Q: A threonine on the target, a DUF3572 domain-containing protein from an unclassified Hyphomicrobium, offers its hydroxyl beside a leucine-rich patch. How does this 63-residue minibinder meet it?

Target: MQSDRAESIGVSALLFLAGETDRLVRFLTLTGLGPAELRAESRSPRILAAVLEHLLQDESLLLVFCASDSVPPEDIAPARRLLAEIAGEIDDPEFSA

Starting binder: MSEEKEEELEELEEEEEELERLKKEKVKFLRKNGASNEDILDVILEFIEKLWEVEVMMEEIEQ

Predicted complex (target, then binder):
Amino acid sequence: MQSDRAESIGVSALLFLAGETDRLVRFLTLTGLGPAELRAESRSPRILAAVLEHLLQDESLLLVFCASDSVPPEDIAPARRLLAEIAGEIDDPEFSA
Amino acid sequence: MSEEKEEELEELEEEEEELERLKKEKVKFLRKNGASNEDILDVILEFIEKLWEVEVMMEEIEQ
């Protein structure tokens, strides 16, 4: 999976949530993100990964997004993982052994 | 005190409805004019920030 595709999927997912205020507010509430934080970092890999994680935890919402934006549902988890890796959530194994 | 709070709540509810209407109109206009997803997202998030602040103020008054 290319990083620009993962980013594109993430941005599309955030737009999908933002298309209905109730969906976006639920995302913010469940993740603990504030709106100012989301606006400041809306394109960061960390935020986009959180959006895709939210969809992965709500299968019916995930399927609606995938149908509306023509994204294969099997692409969501790899996209989230790549975005999380870019954000540095994948640890550096060790240095001081 | 109660009367001032009720008036404040009504003003905030009207602001919330107006913000929702403006958000929808602006997004619809941007989509029709081919704005990028990033530009549309910026606009939506600006409105969401305002709507969230209104909700917080209403909850504080309602306490």

A: That residue, Thr21, hydrogen-bonds to Glu20 and Lys23 on the binder's first helix. The binder's second helix covers the target's Leu14, Leu15, Leu24, Leu28, Pro35 and Leu38, with acidic side chains beside its Arg39 and Arg43. All structures and outcomes here are computer predictions, not measurements. Each round mutates the parent sequence, the best binder so far, and is judged against it.

Q: What does L51M do in the second helix?

A: Predicted binding is essentially unchanged. Leucine only grazes the target's Thr21 and the more flexible methionine rests against it, but the closer fit brings no evident benefit. Leu51 stays.

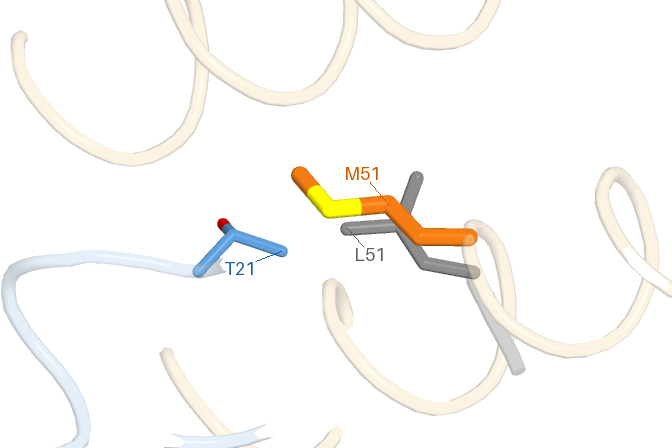
L51M beside the target's Thr21, with the old side chain in gray, the new one in orange and the target in blue. These views use one predicted model apiece and draw its polar contacts as dashes; the text goes by what most predictions agree on, which may be fewer bonds.

Q: And I40P, in the same helix?

A: It comes out behind in the prediction. Ile40 lies against the target's Leu15, whereas the proline variant cannot be placed reliably. Proline lacks the backbone hydrogen that a helix uses, so it may distort this segment.

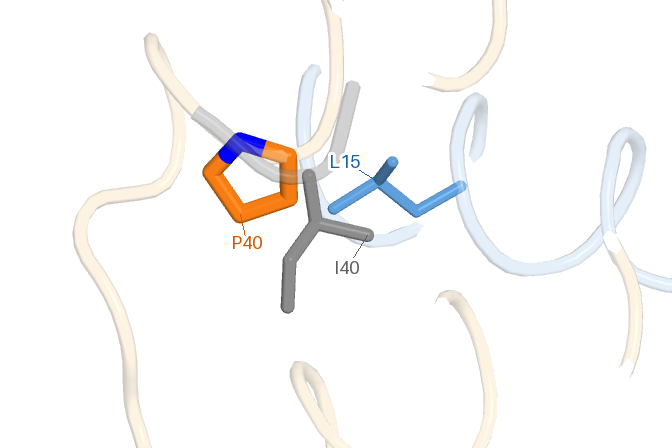
I40P next to the target's Leu15.

Q: What about E55V, toward that helix's far end?

A: Predicted affinity increases, and E55V enters the parent sequence. Glutamate has no lasting target contact, while valine brushes the target's Thr21, and the binder's Lys23 gains a hydrogen bond to the target's Ala18 backbone. A small nonpolar group may suit this edge better than a charge.

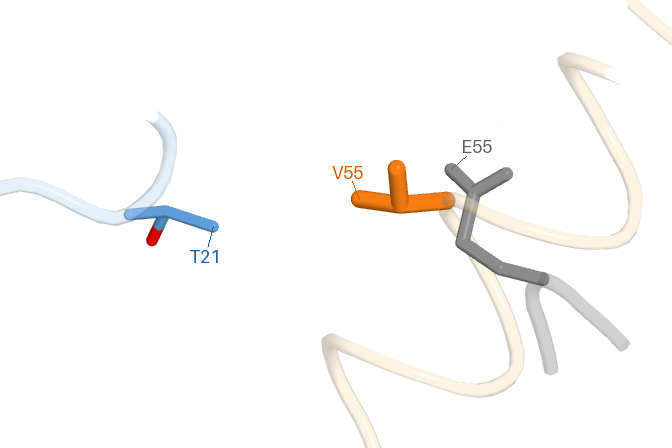
E55V near the target's Thr21.

Q: How do D42W and E46D fare together, midway along the second helix?

A: The variant is expected to be a weaker binder. Position 42 trades a salt bridge with the target's Arg43 for packing against its Arg39, while position 46 goes from packing to a salt bridge with Arg39. The binder's Glu38 swaps a backbone hydrogen bond to Arg43 for a salt bridge, and its Ile40 and Glu49 leave the target's Leu15 and Ala36. The lost packing may matter, but neither mutation can be blamed alone.

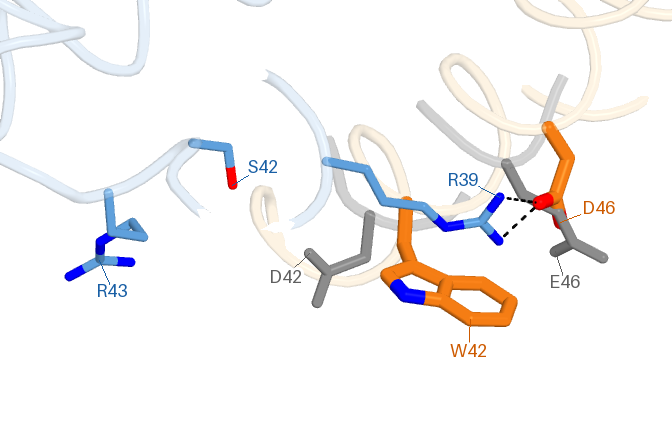
D42W and E46D with the target's Arg39, Ser42 and Arg43.

Q: What happens with W52F, a smaller ring on the second helix?

A: The modelled interface improves, so Phe52 is kept. Either ring sits against the target's Val25, Leu28 and Pro35, so the contacts do not explain the gain. Perhaps the compact, wholly nonpolar ring fits more comfortably.

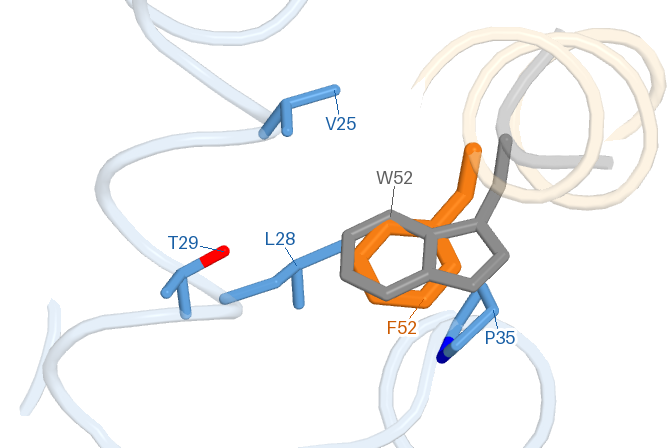
W52F among the target's Val25, Leu28, Thr29 and Pro35.

Q: And E6K, a charge reversal early in the first helix?

A: The prediction is about level, and the parent sequence stands. Neither side chain holds a lasting contact with the target. The binder's Ile40 slips off the target's Leu15, apparently at little cost.

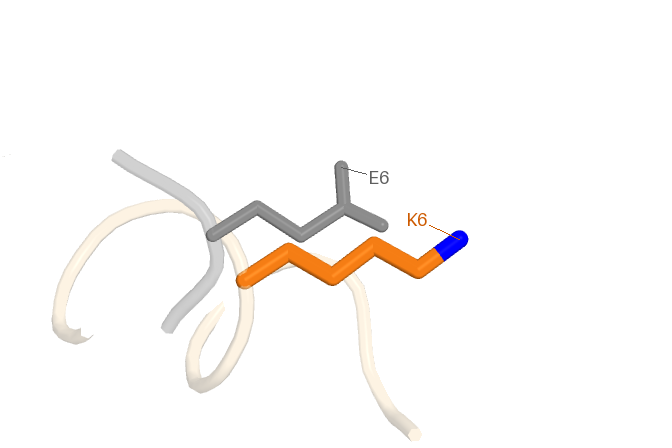
E6K, with no target residue near enough to draw.

Q: What does L45A do in the middle of the second helix?

A: Predicted binding is reduced. Leucine reaches the target's Leu38 and Arg39, but alanine reaches only Arg39, probably leaving hydrophobic surface uncovered. The target's Ala18 also passes from the binder's Ile44 to its Ile48, and the binder's Glu38 loses its backbone hydrogen bond.

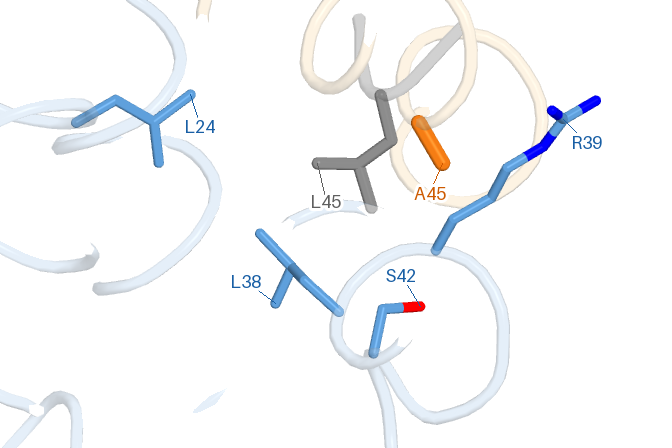
L45A facing the target's Leu24, Leu38, Arg39 and Ser42.

Q: How does F52I compare?

A: It comes out far behind in the prediction. Isoleucine retains the target's Pro35 but loses Val25 and Leu28, and the salt bridges to the target's arginines rearrange. Since tryptophan and phenylalanine both span this patch, it seems to need a ring's reach as well as hydrophobicity.

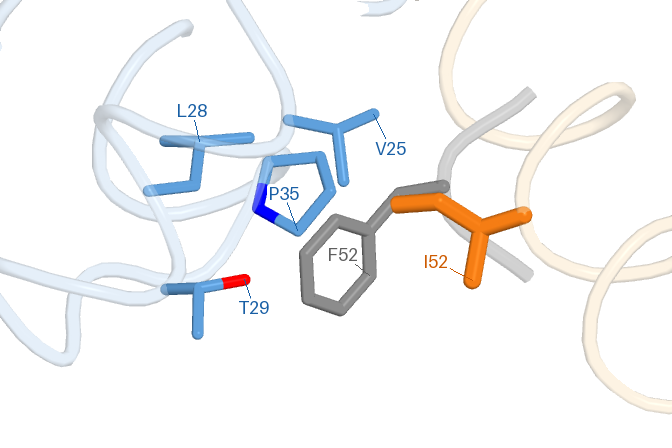
F52I with the target's Val25, Leu28, Thr29 and Pro35.

Q: What about E20L in the first helix with D39N in the second?

A: Predicted affinity decreases sharply. Leu20 leans on the target's Gly19 but cannot replace glutamate's hydrogen bond to Thr21, and Asn39 loses aspartate's faint contact with the target's Arg43. The binder's Glu38 and Asp42 also lose bonds to Arg43, and its Ile40 leaves the target's Leu15. Either mutation could be responsible.

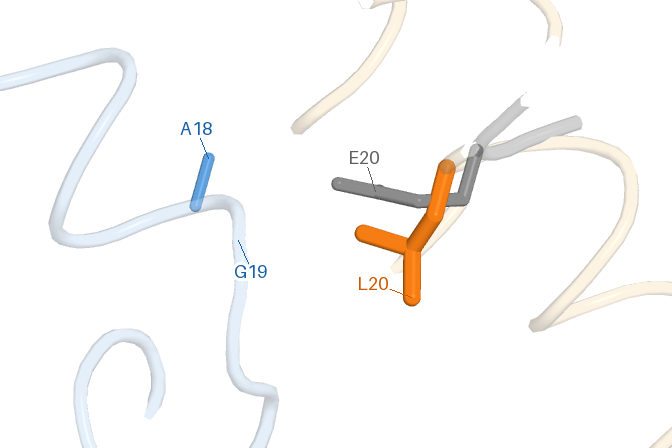
E20L near the target's Ala18 and Gly19, with the old binder overlaid on the new pose.

Q: And E20H alone?

A: This is expected to be a much weaker binder. No dependable arrangement of the complex emerges, so histidine's contacts are unknown. Glutamate's hydrogen bond to the target's Thr21 plausibly needs a shape or charge that histidine lacks.

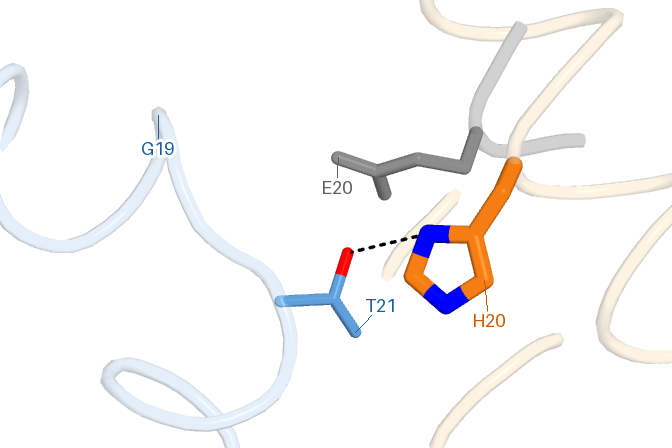
E20H beside the target's Gly19 and Thr21.

Q: What comes of L41M and D42T, neighbours in the second helix?

A: The modelled interface deteriorates greatly. Methionine covers the target's Leu14 and Leu15 as leucine does, but threonine makes no stable contact. The target's Arg43 loses its salt bridge to position 42 and its hydrogen bond to the binder's Glu38 backbone. That suggests the missing charge matters, though methionine could also fit poorly.

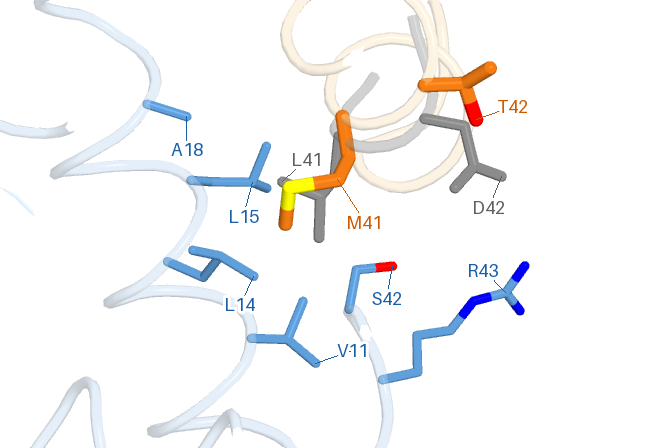
L41M and D42T with target residues including Leu14, Leu15 and Arg43.

Q: Back in the first helix, what does K23I do?

A: Predicted affinity decreases. Lysine hydrogen-bonds to the target's Ala18 backbone and Thr21, whereas isoleucine merely rests on Ala18. The second helix gains some contacts, including a hydrogen bond from Asn37 to the target's Ser12, and loses others, apparently without making up the difference.

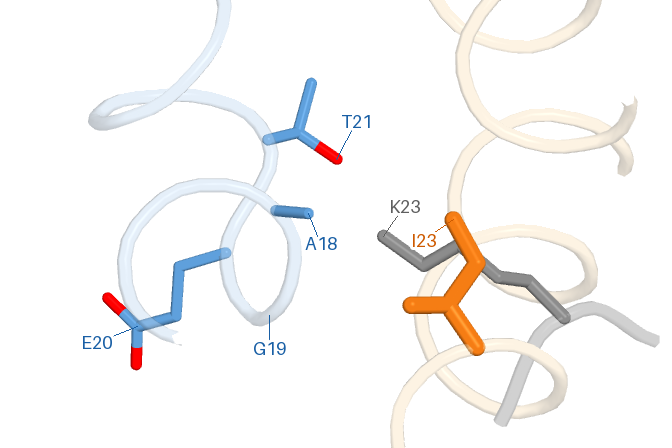
K23I beside the target's Ala18, Gly19, Glu20 and Thr21.

Q: And K23E?

A: Predicted binding is greatly reduced. Glutamate only skims the target's Ala18 and Thr21. It cannot donate lysine's hydrogen bonds, and the target's own Glu20 nearby may repel it.

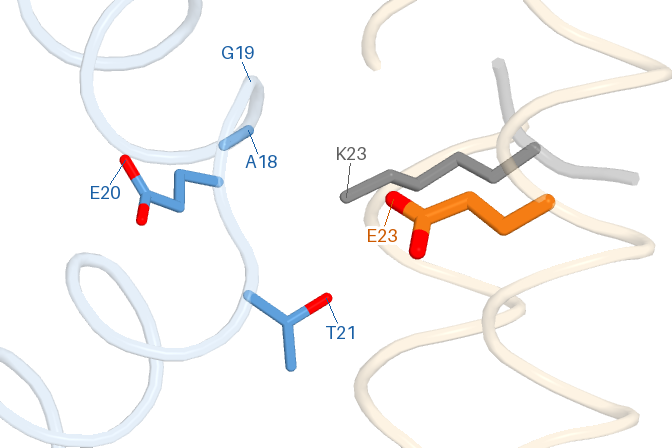
K23E alongside the target's Ala18 through Thr21.

Q: What about K23L?

A: This too falls far behind in the prediction. Leucine forfeits lysine's hydrogen bonds and hardly reaches the target's Ala18, although the binder's Glu38 gains a salt bridge with the target's Arg43. Together, these replacements suggest that position 23 needs a hydrogen-bond donor.

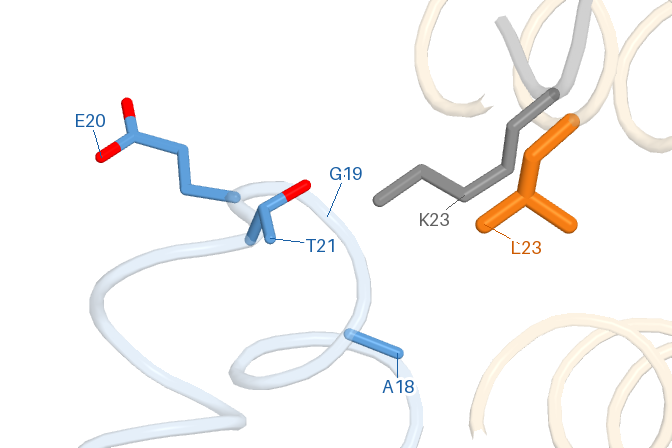
K23L near the target's Ala18 through Thr21.

Q: What do N37W and L41D do, early in the second helix?

A: Predicted affinity decreases steeply. Asn37 lies on the target's Leu15, and Leu41 on its Leu14 and Leu15, but the variant finds no convincing placement. Burying aspartate against leucines is probably costly, though the bulky tryptophan may contribute.

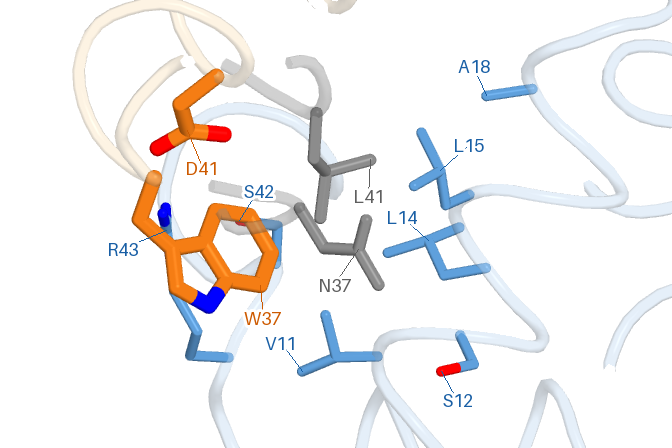
N37W and L41D overlaid on the earlier design's pose, near target residues including Leu14 and Leu15.

Q: How does a round with I44K and I48G, both in the second helix, turn out?

A: The variant is expected to be a stronger binder, and both mutations join the parent sequence. Ile44 contacts the target's Ala18, while lysine lies along Leu15, Ala18 and Gly19 and hydrogen-bonds to the Leu15 backbone. Gly48 keeps only a trace of isoleucine's packing against the target's Leu24.

Elsewhere, the binder's Asp42 moves its salt bridge from the target's Arg43 to Arg39, its Glu38 exchanges a backbone hydrogen bond to Arg43 for a salt bridge, and its Lys23 loses the bond to Thr21. Lysine's nonpolar stem and polar tip at position 44 could explain the gain, but neither mutation is tested alone.

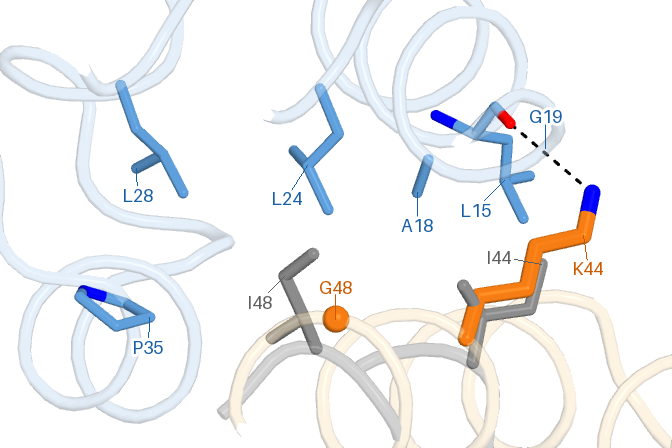
I44K and I48G with target residues including Leu15, Ala18, Gly19 and Leu24.

Q: What does K23R do on this parent sequence?

A: Predicted binding is improved, and Arg23 is carried forward. Lysine here bonds only to the target's Ala18 backbone, whereas arginine bonds to its Gly19 backbone and Thr21. The longer side chain, with its broad head of donors, probably bridges these partners more easily.

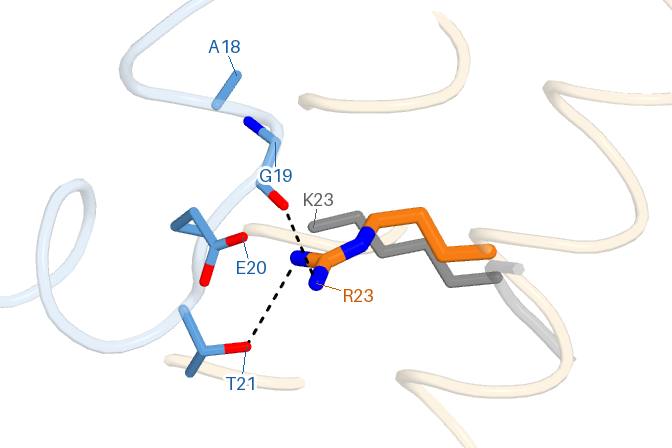
K23R with the target's Ala18, Gly19, Glu20 and Thr21.

Q: What about K44Y and V55L in the second helix?

A: The modelled interface deteriorates markedly. Tyrosine covers the target's Leu15, Ala18 and Gly19 without lysine's backbone hydrogen bond, and leucine only brushes the target's Thr21 and Val25, where valine sits against Val25. The binder's Arg23, Asp42 and Leu45 also lose their links to the target's Gly19, Arg39 and Leu24, respectively. The mutations' effects cannot be separated.

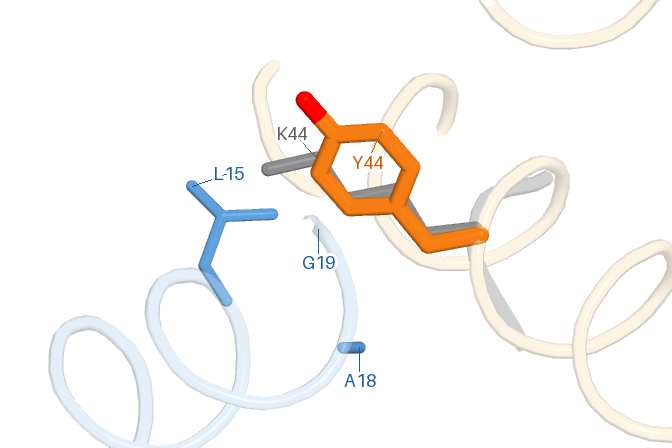
K44Y against the target's Leu15, Ala18 and Gly19.

Q: Which design is best overall?

A: The one carrying K23R, I44K, I48G, W52F and E55V. It is expected to be a much stronger binder than the start, and its interface is modelled with confidence.

Final binder: MSEEKEEELEELEEEEEELERLRKEKVKFLRKNGASNEDILDVKLEFGEKLFEVVVMMEEIEQ

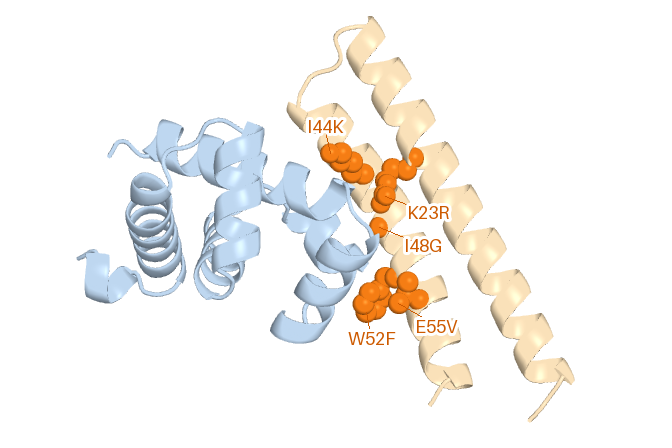
The final complex, with the target in pale blue, the binder in pale orange and the changed side chains as orange spheres.

Q: What does this target want from a binder?

A: The predictions favor a hydrophobic face on the second helix: Ile40 and Leu41 at the target's Leu15, a full-sized Leu45 at its Leu38, a compact aromatic at 52 across its Val25, Leu28 and Pro35, and a small nonpolar Val55 alongside. They also favor hydrogen bonds from the binder's Glu20 and Arg23 around the target's Thr21, the binder's Lys44 paired with Gly48, and acids at 38 and 42 facing the target's arginines. They disfavor proline at 40, alanine at 45, losing the ring at 52, histidine at 20 and side chains that cannot donate a hydrogen bond at 23. Less certainly, since the evidence comes from paired mutations, they also disfavor a charge at 41 and losing the acid at 42.